Client: The site on my target, a DUF4303 domain-containing protein from Bacillales, mixes exposed aromatic rings with many acidic side chains. How does a minibinder cover the rings while accommodating the charges?

The target is: MFTTEKYIRSLQEELQKSSDQLIQQIKETLDFNYDSEIDLLDFTAFAQSFELSIVMFSMDGNANEVFYEGDDRSIFAGSHDLLEDIEYYYVPDDKKDEFWEFYEQNDEELSKMETQAIVEWFVACWNKADGESVKLPAYFSFHDYDPCFDLHQNKWISDGDKWFE

The starting binder is: GSSEMREKELEDPQLLYDEYEGWYNRIAWRKEHGADPRGTARVLRHNISNLEDARPYFPGDEEFQSLLARFRAL

Consultant: We can compare each variant with the incumbent, the best design so far. The structures are modeled, so every effect on binding is a prediction rather than a measurement.

Client: Take binder methionine 5 to arginine, tyrosine 20 to alanine and alanine 35 to valine. On the target, the methionine grazes Asp144, the tyrosine grazes His143 and Asp144, and the alanine rests against Phe67.

Consultant: Predicted affinity decreases sharply. No reliable pose emerges, and the loss cannot be assigned to any one change.

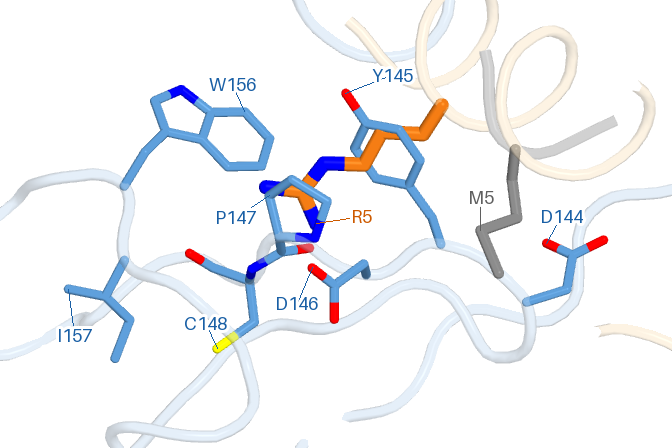
Methionine 5 to arginine near target Asp144 and Tyr145, with the old side chain gray, the new orange and the target blue. These views use one predicted model apiece and draw its polar contacts as dashes; a bond that most other predictions lack is treated as absent in the text.

Client: What about histidine 46 to phenylalanine, in binder helix 3? The histidine touches target Phe46 and hydrogen-bonds to target Ser53.

Consultant: That is predicted to weaken binding. The new ring meets target Phe46, Ala47, Gln48 and His143, but probably cannot compensate for the lost hydrogen bond.

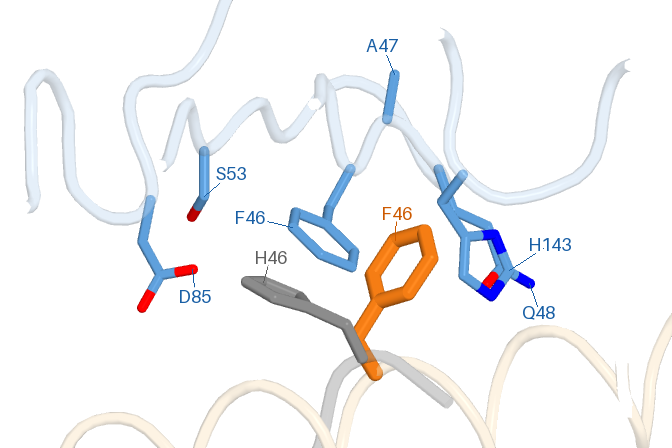
Histidine 46 to phenylalanine, beside target Phe46 and Ser53.

Client: Suppose that change comes with tryptophan 23 to isoleucine and serine 49 to threonine. The tryptophan, in helix 2, covers target Thr44, Phe46, Phe57 and His143 and bonds to the His143 backbone; the serine brushes target Gln48.

Consultant: The combination is predicted to be strongly deleterious, with no dependable pose. Losing the broad indole ring is a plausible cause, though it is not isolated here.

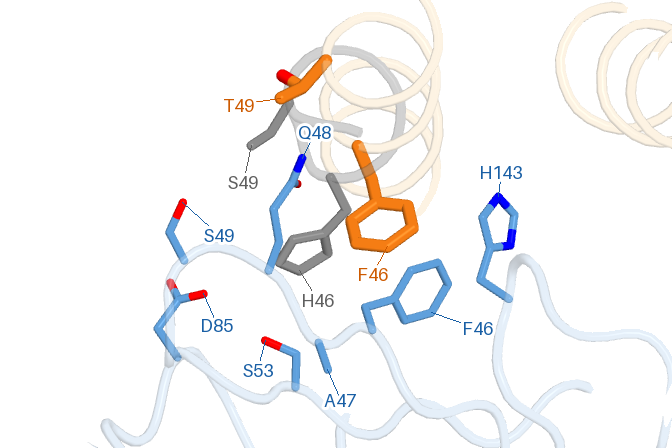
Histidine 46 to phenylalanine and serine 49 to threonine, near target Phe46 and Gln48.

Client: And serine 3 to arginine, in helix 1? The serine has a backbone hydrogen bond with target Ser111.

Consultant: Predicted affinity is essentially unchanged. The arginine lies against target Tyr103, apparently an even trade, and the incumbent stays.

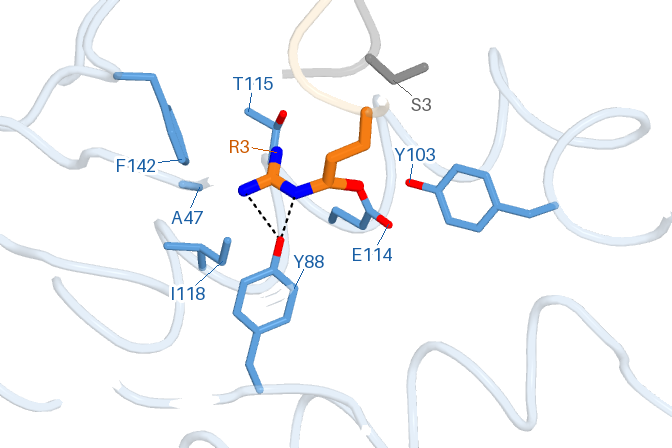
Serine 3 to arginine, with target Tyr103.

Client: Consider tryptophan 23 to leucine, arginine 26 to phenylalanine and alanine 35 to isoleucine. On the target, the originals respectively cover the Phe46 patch, form a salt bridge with Glu65 and touch Phe67.

Consultant: This is predicted to destabilize the complex greatly, leaving no trustworthy pose. Reduced aromatic coverage and a missing charge pair could both contribute.

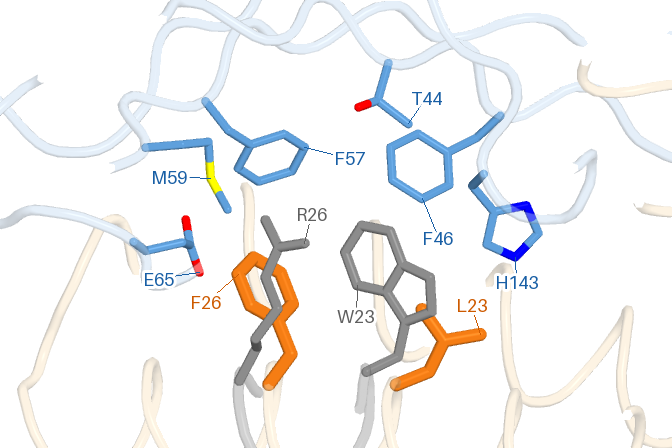
Tryptophan 23 to leucine and arginine 26 to phenylalanine, near target Phe46, Phe57 and Glu65.

Client: How about tryptophan 29 to alanine? This helix 2 ring leans on target Phe67.

Consultant: Predicted affinity increases, making this the incumbent. Alanine hardly reaches that ring. Binder Arg30 now packs against target Glu65 as binder Arg26 loses its salt bridge there, and binder Gly1 gains hydrogen bonds to target Ser111 and Thr115. Less bulk may let the binder settle differently, but the contacts give no clear explanation.

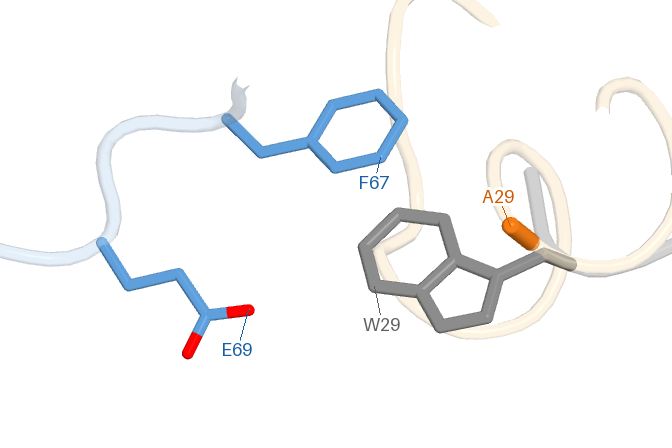
Tryptophan 29 to alanine, beside target Phe67 and Glu69.

Client: What of arginine 30 to glutamate? The arginine pairs with target Glu65, lies on target Phe67 and hydrogen-bonds to target Ser79.

Consultant: Predicted affinity decreases steeply, and the binder has no convincing placement. Reversing the charge likely turns attraction to Glu65 into repulsion.

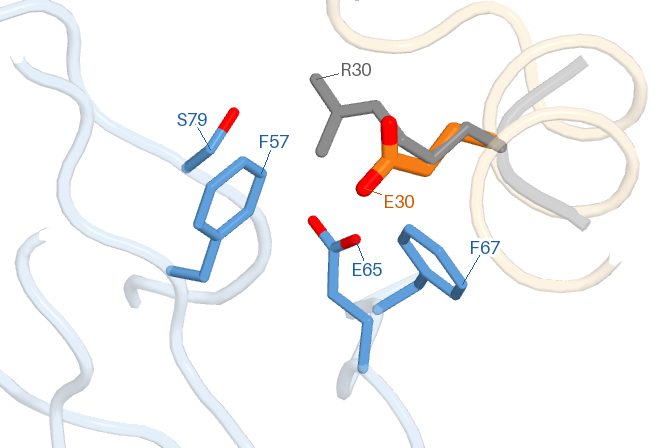
Arginine 30 to glutamate, among target Glu65, Phe67 and Ser79.

Client: And tryptophan 23 to asparagine alone, where the ring spans target Thr44, Phe46, Phe57 and His143?

Consultant: It is predicted to weaken binding severely, with no reliable pose. Isoleucine and leucine here also belong to poor variants, suggesting that the patch needs the indole's breadth, although only asparagine is tested alone.

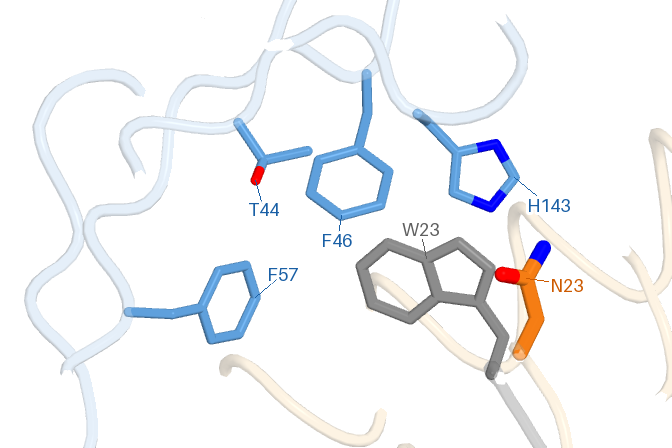
Tryptophan 23 to asparagine, facing target Phe46, Phe57 and His143.

Client: Take glutamate 19 to tyrosine, in helix 2. The glutamate sits against target Asp144, acid beside acid.

Consultant: This is predicted to be beneficial and is carried forward. Tyrosine keeps the packing and hydrogen-bonds to the Asp144 backbone. That bond and relief from repulsion probably outweigh binder Gly1 losing its bonds to target Ser111 and Thr115.

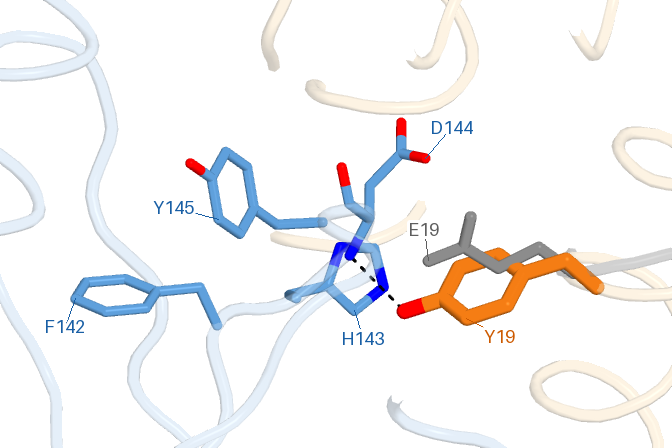
Glutamate 19 to tyrosine, beside target Asp144.

Client: What about arginine 42 to glycine, in helix 3? The arginine forms salt bridges with target Asp81 and Glu84.

Consultant: A large decrease in affinity is predicted. Glycine makes no lasting contact, so the likely cost is the lost charge pairing, perhaps compounded by a floppier helix.

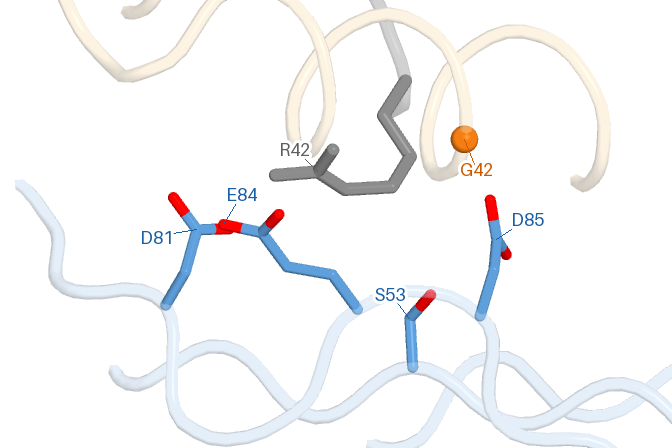
Arginine 42 to glycine, near target Asp81 and Glu84.

Client: Consider tyrosine 20 to threonine, arginine 30 to histidine and histidine 33 to asparagine. In the incumbent, these bond respectively to target Asp144, to Glu65 and Ser79, and to Glu69.

Consultant: Together they are predicted to destabilize the complex substantially. Threonine loses steady contact, the new histidine touches target Glu65 and Phe67 without the salt bridge, and asparagine retains only Phe67. Several polar links vanish at once, so the cost may be shared.

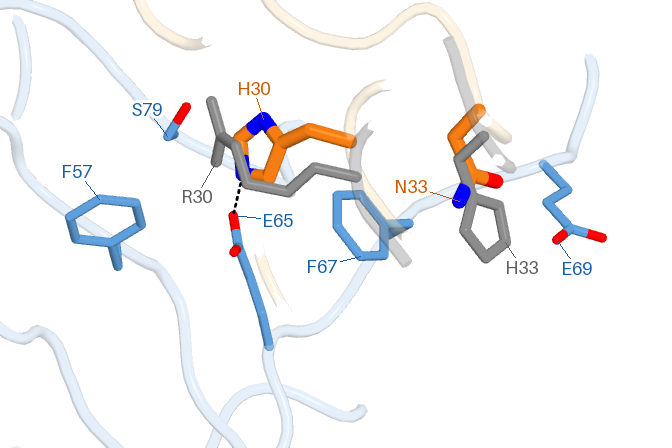
Arginine 30 to histidine and histidine 33 to asparagine, near target Glu65, Phe67 and Glu69.

Client: And glycine 39 to isoleucine, in helix 3? The glycine only skims target Asp81.

Consultant: That is predicted to strengthen binding and joins the incumbent. Isoleucine nestles against target Val55, Ser79, His80 and Asp81, while binder Asp36 gains a bond to the Ser79 backbone. The side chain probably fills empty space over the target's strands.

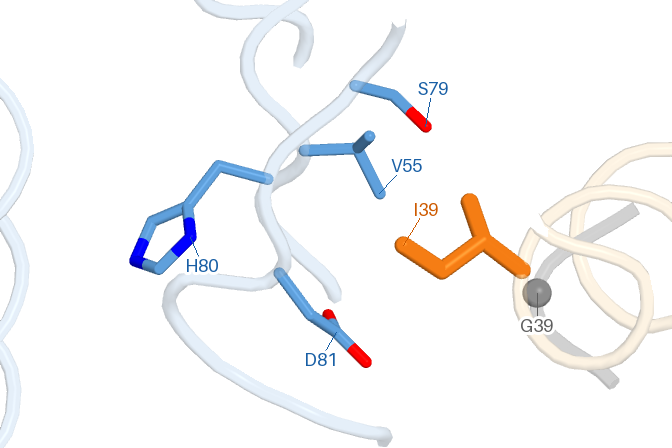
Glycine 39 to isoleucine, with target Val55, Ser79, His80 and Asp81.

Client: How does glutamate 9 to tyrosine fare? This helix 1 glutamate has no consistent partner.

Consultant: It is predicted to be neutral, so the incumbent stands. Tyrosine hydrogen-bonds to target Asp144, perhaps only repaying the cost of displacing water.

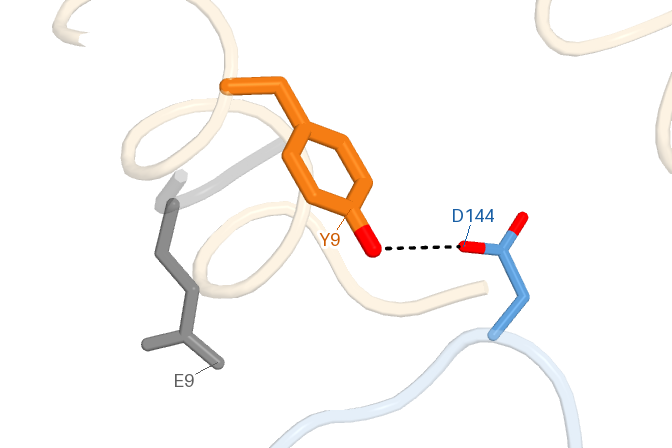
Glutamate 9 to tyrosine, with target Asp144.

Client: Suppose glutamate 9 to tyrosine accompanies asparagine 50 to methionine and alanine 54 to leucine, both in helix 3. The asparagine hydrogen-bonds to target His143; the alanine grazes target Asp144.

Consultant: The set is predicted to stabilize the complex, and all three are kept. The pose shifts: tyrosine bonds to target Asp144, methionine spreads across target Gln48, His143 and Asp144, and leucine makes only glancing contact. Methionine's packing may help, but no single change can take the credit.

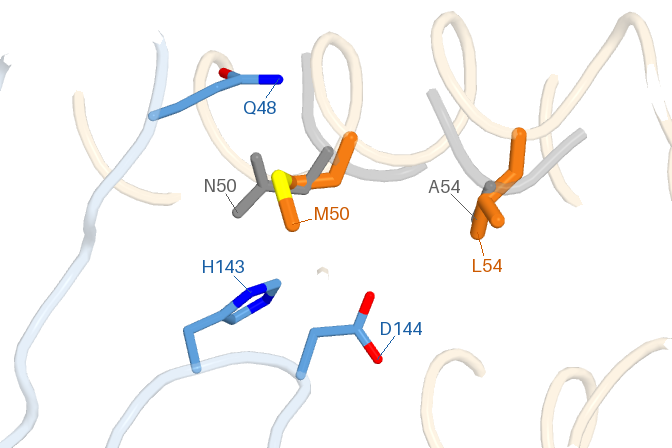
Asparagine 50 to methionine and alanine 54 to leucine, near target Gln48, His143 and Asp144.

Client: What of serine 49 to methionine? The serine now hydrogen-bonds to target Gln48.

Consultant: Predicted affinity holds about level, and serine stays. Methionine rests on the same glutamine, so packing seems to substitute for the bond.

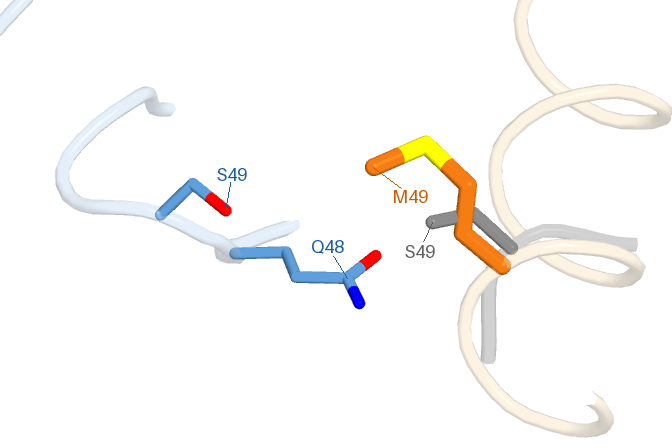
Serine 49 to methionine, beside target Gln48.

Client: And tyrosine 19 to histidine? The tyrosine touches target Asp144 and bonds to its backbone.

Consultant: The change is predicted to be neutral and is not adopted. Histidine still touches Asp144 but bonds to the backbone of target His143. Either ring plausibly serves by offering a hydrogen bond without a negative charge.

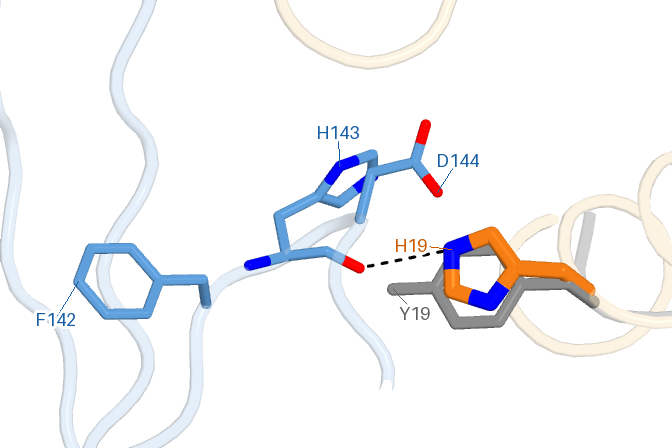
Tyrosine 19 to histidine, near target His143 and Asp144.

Client: Which design ranks highest overall?

Consultant: The one combining glutamate 9 to tyrosine, glutamate 19 to tyrosine, tryptophan 29 to alanine, glycine 39 to isoleucine, asparagine 50 to methionine and alanine 54 to leucine. Its interface is modeled with confidence, and its predicted binding is far stronger than the starting binder's.

Its sequence is: GSSEMREKYLEDPQLLYDYYEGWYNRIAARKEHGADPRITARVLRHNISMLEDLRPYFPGDEEFQSLLARFRAL

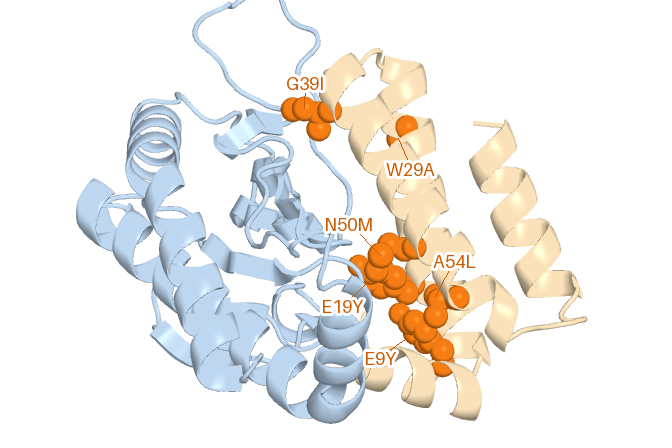
The final complex, with the target pale blue, the binder pale orange and the changed side chains as orange spheres.

Client: So what does this target want from a binder?

Consultant: The predictions favor a nonpolar center flanked by positive charge. Binder Trp23 covers target Phe46, Phe57 and His143, and binder Ile39 adds hydrophobic bulk over target Val55. Binder Arg30 pairs with target Glu65, and binder Arg42 with target Asp81 and Glu84.

They also favor tyrosine or histidine at binder position 19, histidine over phenylalanine at 46, and alanine over tryptophan at 29. Binder Tyr9, Met50 and Leu54 are supported only as a group, while positions 3 and 49 tolerate the changes tried. The things to avoid are shrinking binder Trp23, removing the arginine at 30 or 42, and placing an acid against target Glu65 or Asp144.